# Editing a minibinder against a Chromatiales DUF952 protein

The target was a DUF952 domain-containing protein from Chromatiales, and the sequence used may represent one domain of it. Its binding site combined an acidic stretch, a helix bearing an arginine and adjacent tyrosines, and neighbouring strands and loops with exposed aromatic side chains.

Target sequence: MLLHICEQADYDRAVKTGVYECASLDNEGFIHCCSESQLPGVVERYYSGRDGLLLLHIDAGKLQARLEYENTVGGEELFPHVYGSIAMDSIVSAEPLSN

The starting design was a 91-residue minibinder that met this site with its second and third helices and its C-terminal loop.

Starting sequence: SVDDVDFLDAAEVARFQDDLERAARSLDRRARNYVEDHIAFARVLLEKARARGGDSDYIRRARRILRAAAKIYEEALRNGGTADDLPGMFQ

A model of the two together, with the target as the first chain:
Amino acid sequence: MLLHICEQADYDRAVKTGVYECASLDNEGFIHCCSESQLPGVVERYYSGRDGLLLLHIDAGKLQARLEYENTVGGEELFPHVYGSIAMDSIVSAEPLSN
Amino acid sequence: SVDDVDFLDAAEVARFQDDLERAARSLDRRARNYVEDHIAFARVLLEKARARGGDSDYIRRARRILRAAAKIYEEALRNGGTADDLPGMFQ
């Protein structure tokens, strides 16, 4: 199970189009994800004080895009990066991010 | 200029990374974390490129990551050092 934190507008658009995308796909070439154990650190490091965000639960087994576990902090911890759009049928749930 | 990152050679990229990392220290914690982590990722990609004889895919990806970090730095600077209005925050 992959987790992804997103803006409501990006999710709402995905409901209409059938695929989820966010700005990082265009800017960096991939969508940032994390595991359940990584989520508290991600929220604290990047999203503290933010509201209005959704937490997506994504079934990695349904992904069509390439999934890579890559390091964003110098070789210690690997994070899942999805190199493409995420089909809506891969999203198991979308719920308000507890912050 | 962030548009010029795609044309930097290896020494210029390293200098750009050092300069951006130093400049990012003035940002709020969330924007600074974004910029610092992307610089670290770009360094990993460049190390992989070097290990593979200068693989152009890893170099291109590293430059793309650095351009994204520089864009976030510039937007945060315009917003008084905060990332609250910046596009797509992350993991």

All structures and binding outcomes here were computed, and none was tested by experiment. Each round applied edits to the best design so far, called the template, and was judged against it.

## Polar contacts of the helices and the C-terminal loop

Round 1 made two edits on helix 2, Arg30→His and Asn33→Asp. Arg30 had lain against the target's Tyr46, Tyr47, Ser48 and Arg50 and hydrogen-bonded to the Ser48 backbone, while Asn33 had bonded to the backbone of target Arg45. The pair was expected to reduce affinity and was dropped. The binder could not be placed reliably, so the cause remained uncertain, although histidine has less reach than arginine and aspartate cannot donate a hydrogen bond as asparagine does.

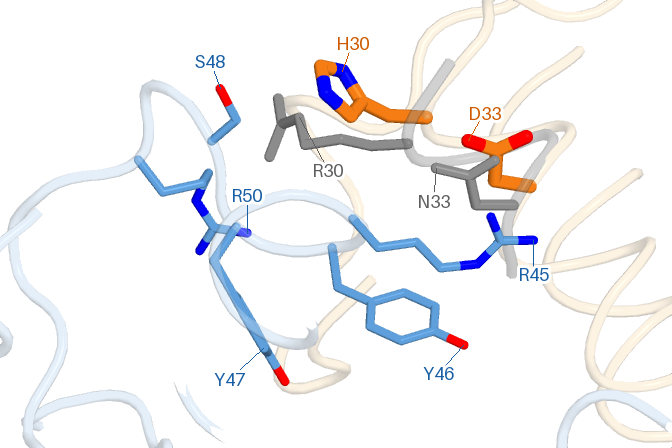
Arg30→His and Asn33→Asp beside target Arg45, Tyr46, Tyr47, Ser48 and Arg50, with old side chains in gray, new ones in orange and target residues in blue. Here and below, any dashes link polar atoms that lie close in one sampled model; the text goes by what most predictions agree on, which may be fewer bonds.

Round 2 tried Asp84→Glu in the C-terminal loop, where the aspartate had only grazed target Arg50. Predicted affinity was essentially unchanged, and the template stayed. Glutamate made the same marginal contact, its extra length yielding no steady salt bridge.

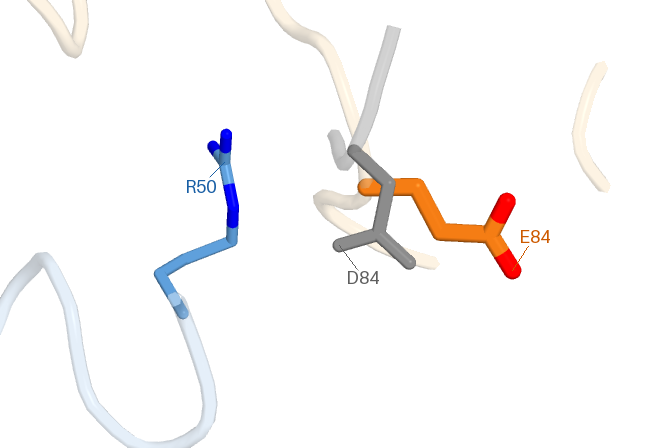
Asp84→Glu near target Arg50.

Round 3 combined Asn33→Gln with Arg64→Tyr. Asn33 had bonded to the target's Arg45 backbone, and Arg64, on helix 3, had bonded to the backbone of target Asp26 while resting on Glu28. A large predicted loss ruled the pair out. No dependable binding mode emerged. Removing a positive charge beside an acidic stretch was a plausible cause, but the edit at position 33 could also have contributed.

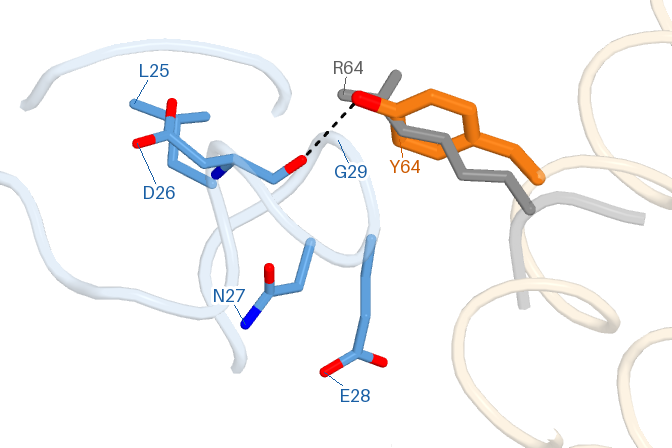
Arg64→Tyr beside the target stretch from Leu25 to Gly29.

Round 4 paired Arg29→Asn with Gln91→Trp. Arg29 had formed a salt bridge and a backbone hydrogen bond with target Glu44, and the terminal Gln91 had touched target His32, Val42 and Phe79. No clear change in affinity was predicted, so neither edit was kept. Asn29 made no lasting contact, whereas Trp91 added contacts with the target's Cys33, Tyr46 and Tyr47, and the binder's Phe90 left target His32. These changes may have offset one another.

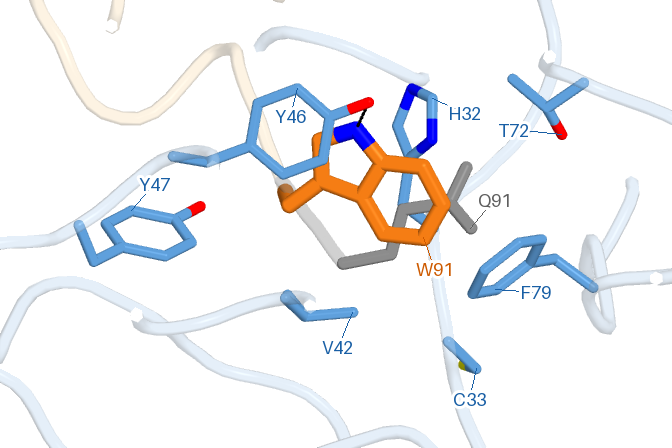
Gln91→Trp among target His32, Val42, Tyr46, Tyr47 and Phe79.

## Helix 2 at the target's Glu28

Round 5 introduced His38→Arg, replacing a residue that had packed against and hydrogen-bonded to target Glu28. This edit was expected to enhance affinity, and the design became the template. Arg38 kept the packing and formed a salt bridge with Glu28, although the binder's Arg30 lost its hold on target Ser48. A dependably charged side chain probably suited the carboxylate better than a largely neutral histidine.

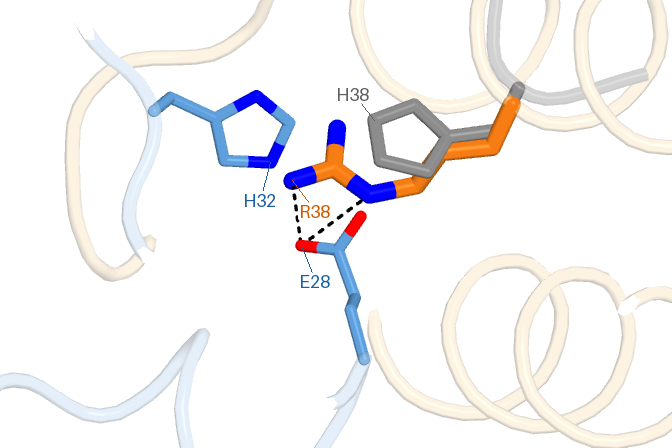
His38→Arg with target Glu28 and His32.

## The C-terminal loop and neighbouring helix contacts

In round 6, Leu86→Tyr and Pro87→Val altered the loop. Leu86 had brushed the target's Glu7 and Arg50, and Pro87 had rested on target Ala23. The prediction showed neither gain nor loss, and the template was retained. Tyr86 found no stable partner, while Val87 lay on target Tyr47 and Leu53, suggesting that the loop could rearrange at little cost.

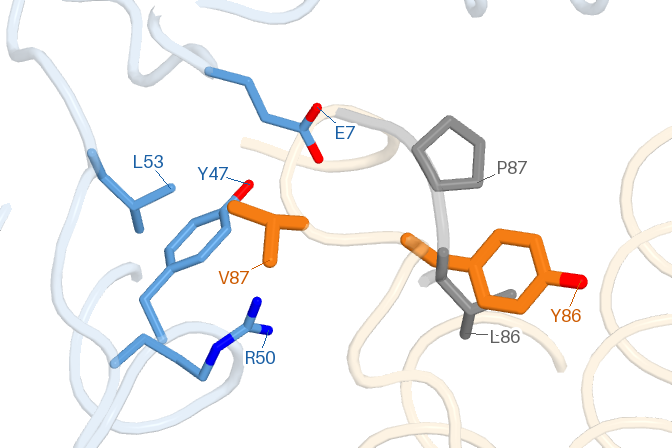
Leu86→Tyr and Pro87→Val near target Glu7, Tyr47, Arg50 and Leu53, with the old binder overlaid on the new pose.

Round 7 joined Arg64→His to Met89→Thr. Arg64 had engaged target Asp26 and Glu28, and Met89 had occupied a pocket lined by the target's His4, Ile5, His32, Cys33, Cys34, Val42 and Tyr47. The edits were expected to reduce affinity sharply and were discarded. His64 merely skimmed target Asn27, and Thr89 touched only Cys6 and Tyr47. Both shorter side chains had lost most of their predecessors' contacts, so either could have been responsible.

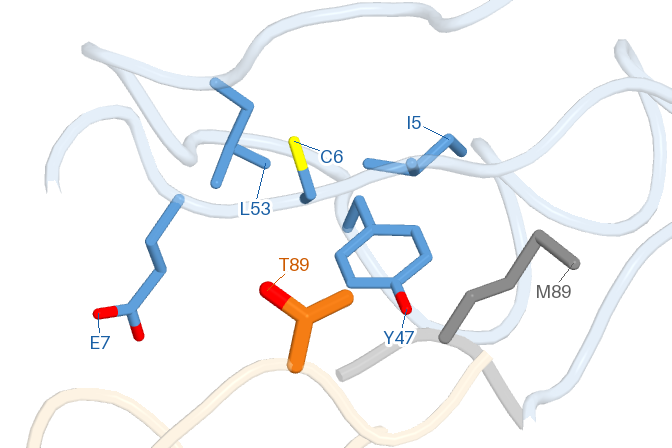
Met89→Thr near target Ile5, Cys6 and Tyr47, with the old binder overlaid on the new pose.

Round 8 tested Ala83→Val at a loop position with no persistent target contact. Expected affinity stayed about level, as did the choice of template. Valine also remained clear of the target, leaving its added bulk nothing there to pack against.

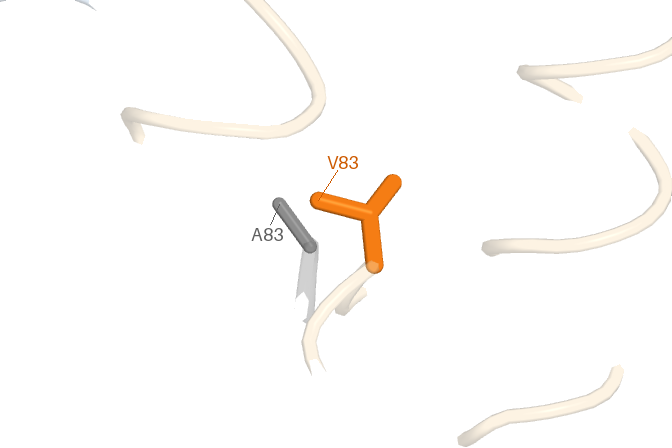
Ala83→Val, with no target residue near enough to be drawn.

Round 9 brought Ile65→Leu and Met89→Glu. Ile65, on helix 3, had packed against target Glu28 and Phe30, and Met89 had filled the pocket around target Ile5 and Val42. The result was a predicted loss, and the pair was rejected. Leu65 kept the same partners, but Glu89 shifted toward the target's Cys22 and Ser24, near the like charge of Asp10, and the binder's Ala40 left target Val73. The carboxylate, poorly suited to a largely nonpolar pocket, was the likelier cause.

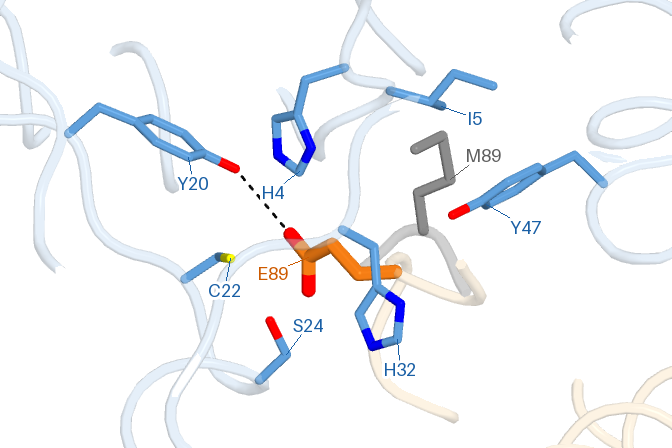
Met89→Glu near target His4, Ile5, Cys22, Ser24 and Tyr47.

Round 10 replaced two aromatics, with Tyr34→Leu on helix 2 and Phe90→Met in the loop. Both had touched target Tyr46, and Phe90 had also touched His32. A predicted gain made this design the template. Leu34 stayed on Tyr46, now joined by the binder's Asp37. Met90 extended into the pocket of target His4, Ile5, Cys33, Cys34, Val42 and Tyr47 and bonded through its backbone to His32. A flexible chain may have entered more easily than a rigid ring, though the two edits were never separated.

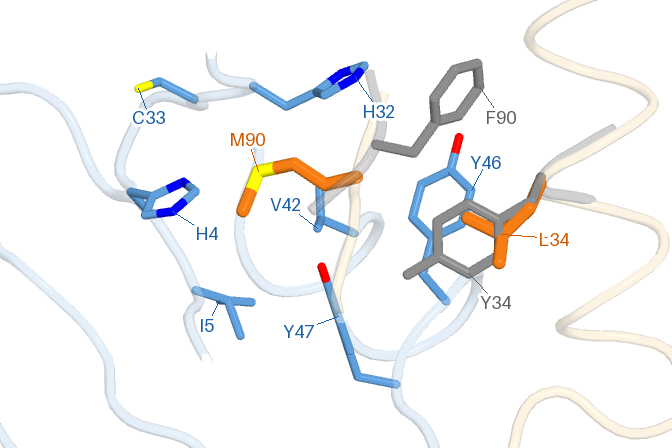
Tyr34→Leu and Phe90→Met with target Ile5, His32, Val42, Tyr46 and Tyr47.

## The target's Phe30 patch, acidic stretch and tyrosines

Round 11 combined Phe41→Leu with Pro87→Val. Phe41, on helix 2, had nestled among the target's Phe30, Glu70, Thr72 and His81, with a backbone bond to Thr72, and Pro87 had touched target Ala23. The predicted loss was large, and the template stood. Leu41 retained only Phe30, Val87 moved to target Glu7 and Leu53, and the binder's Met89 and Met90 shed contacts. Since Val87 had been tolerated in round 6, the missing aromatic ring was the stronger suspect.

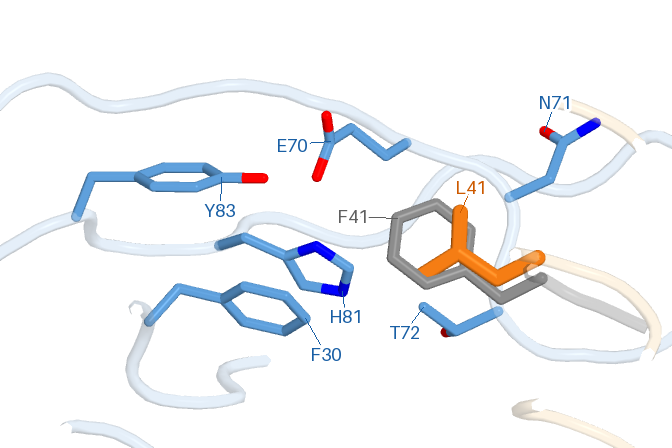
Phe41→Leu among target Phe30, Glu70, Thr72 and His81.

Round 12 made Arg38→Leu and Ala68→Arg. Arg38 had held its salt bridge to target Glu28 and a hydrogen bond to His32, while Ala68, on helix 3, had sat against target Asn27 and Glu28. These edits were expected to reduce affinity greatly and were not adopted. Leu38 scarcely reached Glu28. Arg68 formed its own salt bridge there, but the binder's Lys71 lost its bond to Asn27. A charge supplied from helix 3 apparently could not replace the one on helix 2.

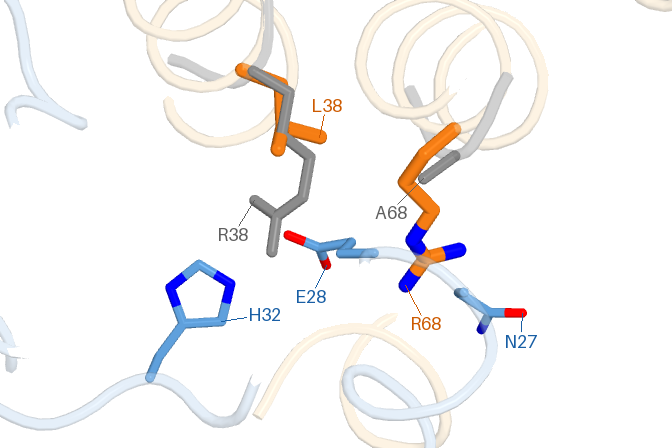
Arg38→Leu and Ala68→Arg around target Asn27, Glu28 and His32.

Round 13 introduced Arg30→Lys and Gln91→Ser. Arg30 had lain on target Tyr46 and Tyr47 and bonded to the Ser48 backbone, close to the positive Arg50. Gln91 had touched target Tyr46 and Phe79, with a backbone bond to His32. The pair was expected to enhance affinity and was carried forward as the template. Lys30 preserved the tyrosine packing and Ser48 bond without crowding Arg50, which gained a backbone hydrogen bond with the binder's Asp84. Ser91 touched only Tyr46. Eased charge repulsion was a reasonable explanation, although neither edit was tested alone.

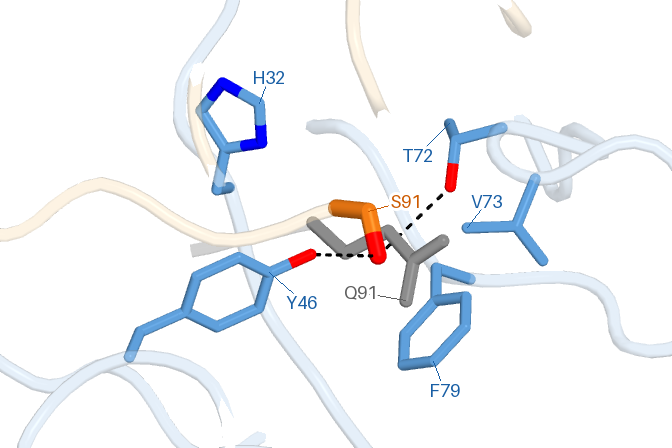
Gln91→Ser near target His32, Tyr46 and Phe79.

Round 14 edited neighbours on helix 2, Ala40→Tyr and Phe41→Leu. Ala40 had rested on target Val73, and Phe41 on target Phe30, Glu70, Thr72 and His81. A steep predicted loss left the template in place. Tyr40 lay against the target's Asn71, Thr72 and Gly74, Leu41 missed His81, and the binder's Asp37 lost Val73. Leucine again seemed to underfill the patch, and the bulky tyrosine may have compounded the problem.

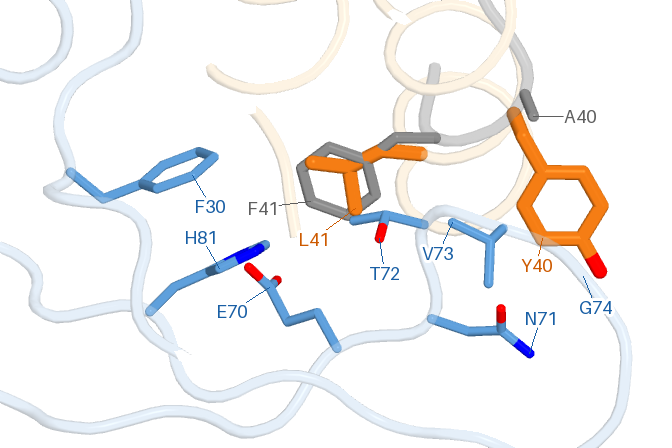
Ala40→Tyr and Phe41→Leu with target Phe30, Glu70 to Gly74, and His81.

Round 15 paired Val44→Thr with Arg64→Ser. Val44, on helix 2, had made only glancing contact with target Asn71, whereas Arg64 had bonded to the target's Asp26 backbone and packed on Glu28. Affinity was expected to fall, so the edits were set aside. Thr44 remained peripheral, Ser64 just brushed target Asn27, and the binder's Lys71 lost its bond to that residue. As with the earlier replacements of Arg64, losing a long, positive side chain probably mattered.

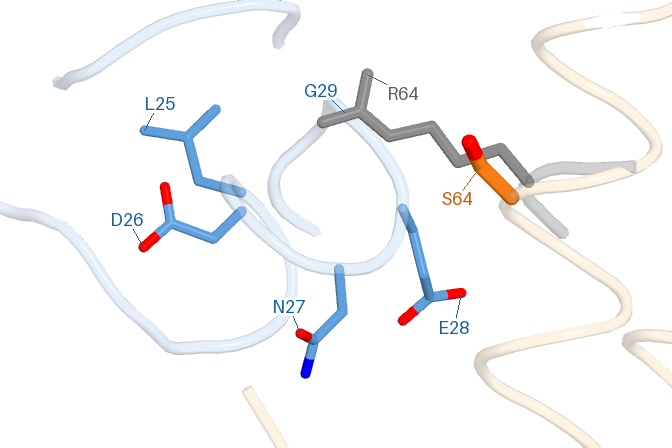
Arg64→Ser beside target Asp26, Asn27 and Glu28.

Round 16 tried Arg38→Asn with Ser91→Gln. Arg38 had bridged target Glu28 and His32, and Ser91 had leaned on target Tyr46. The combination brought a large predicted loss and was abandoned. Asn38 hardly met Glu28, and Gln91 only skirted His32 and Tyr47. Earlier templates had accommodated Gln91, which pointed to the lost salt bridge as the main cause.

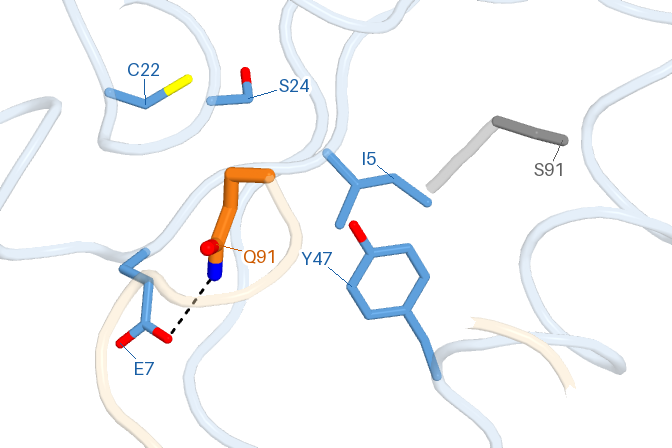
Ser91→Gln near target Ile5, Glu7, Ser24 and Tyr47, with the old binder overlaid on the new pose.

Round 17 made Phe41→Trp and Asp85→Phe. Phe41 had occupied the patch bounded by target Phe30 and His81, while Asp85, in the loop, had lacked a regular partner. The edits were expected to reduce affinity and were not retained. Trp41 touched target Glu70, Asn71 and Thr72 but left Phe30 and His81, and Phe85 only grazed Glu7 and Arg50. The loop gained contacts, but the binder's Asp37, Arg38 and Arg61 lost some, suggesting that the larger ring unsettled the helices.

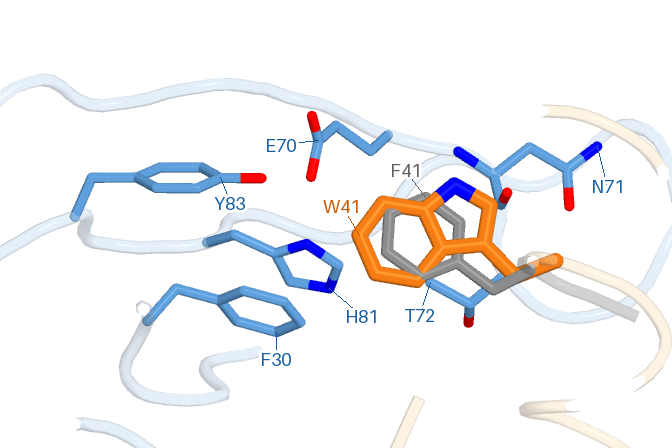
Phe41→Trp among target Phe30, Glu70, Asn71, Thr72 and His81.

Round 18 tested Ala68→Lys, where the alanine had fitted against target Asn27 and Glu28. The outcome was a predicted loss, and alanine was kept. Lys68 hydrogen-bonded to Asn27, but the binder's Lys71 lost its bond to that residue and Arg38 lost its packing on Glu28. Like arginine at this position, lysine appeared to compete with neighbours that already served the acidic stretch.

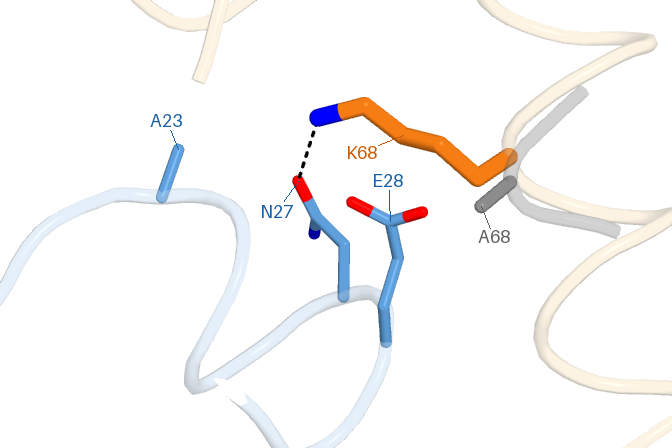
Ala68→Lys near target Ala23, Asn27 and Glu28.

Round 19 combined Arg29→Lys with Arg38→Asn. Arg29 had formed a salt bridge with target Glu44, and Arg38 had engaged target Glu28 and His32. A large loss was predicted, and the template was unchanged. Lys29 made no sustained contact, Asn38 fell almost out of reach of Glu28, and the binder's Ala68 also left Glu28. Because removing Arg29 had been tolerated in round 4, position 38 probably accounted for more of the loss.

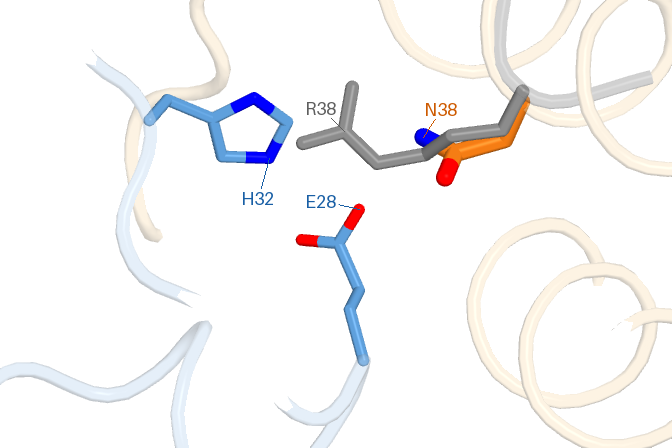
Arg38→Asn with target Glu28 and His32.

## The interface as a whole

The best design came from round 13 and carried Arg30→Lys, Tyr34→Leu, His38→Arg, Phe90→Met and Gln91→Ser. It showed a large predicted gain in affinity over the start, with a confidently modelled interface.

Final sequence: SVDDVDFLDAAEVARFQDDLERAARSLDRKARNLVEDRIAFARVLLEKARARGGDSDYIRRARRILRAAAKIYEEALRNGGTADDLPGMMS

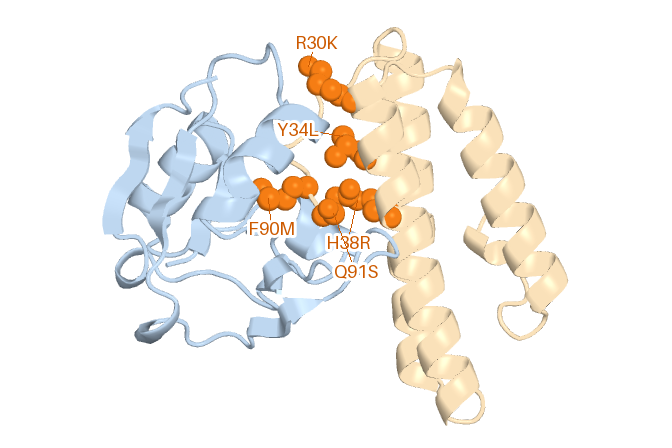
The final complex, with the target in pale blue, the binder in pale orange and side chains that differ from the start as orange spheres.

The predictions favored long, positive side chains at the target's acidic stretch, with binder Arg38 paired to Glu28 and Arg64 reaching the Asp26 backbone. Every design that removed either arginine was expected to bind more weakly, although each carried a second edit. Binder position 68 was best left small, beside the Lys71 bond to target Asn27. At position 41, phenylalanine appeared to fit the target's Phe30 and His81 patch better than leucine or tryptophan.

Along the target's tyrosines, the favored binder combined Lys30, Leu34 and Ser91 with a flexible, nonpolar Met90 against target Ile5 and Tyr47. Binder Asn33 and Asp37 held target Arg45, and Arg61 paired with target Glu70, although Asp37 and Arg61 were never varied. Edits at binder positions 83, 84 and 86 offered no predicted gain. The predictions argued against short or neutral replacements for Arg38 and Arg64, long basic residues at position 68, resizing Phe41, and polar or acidic substitutes for a methionine seated in the target's pocket.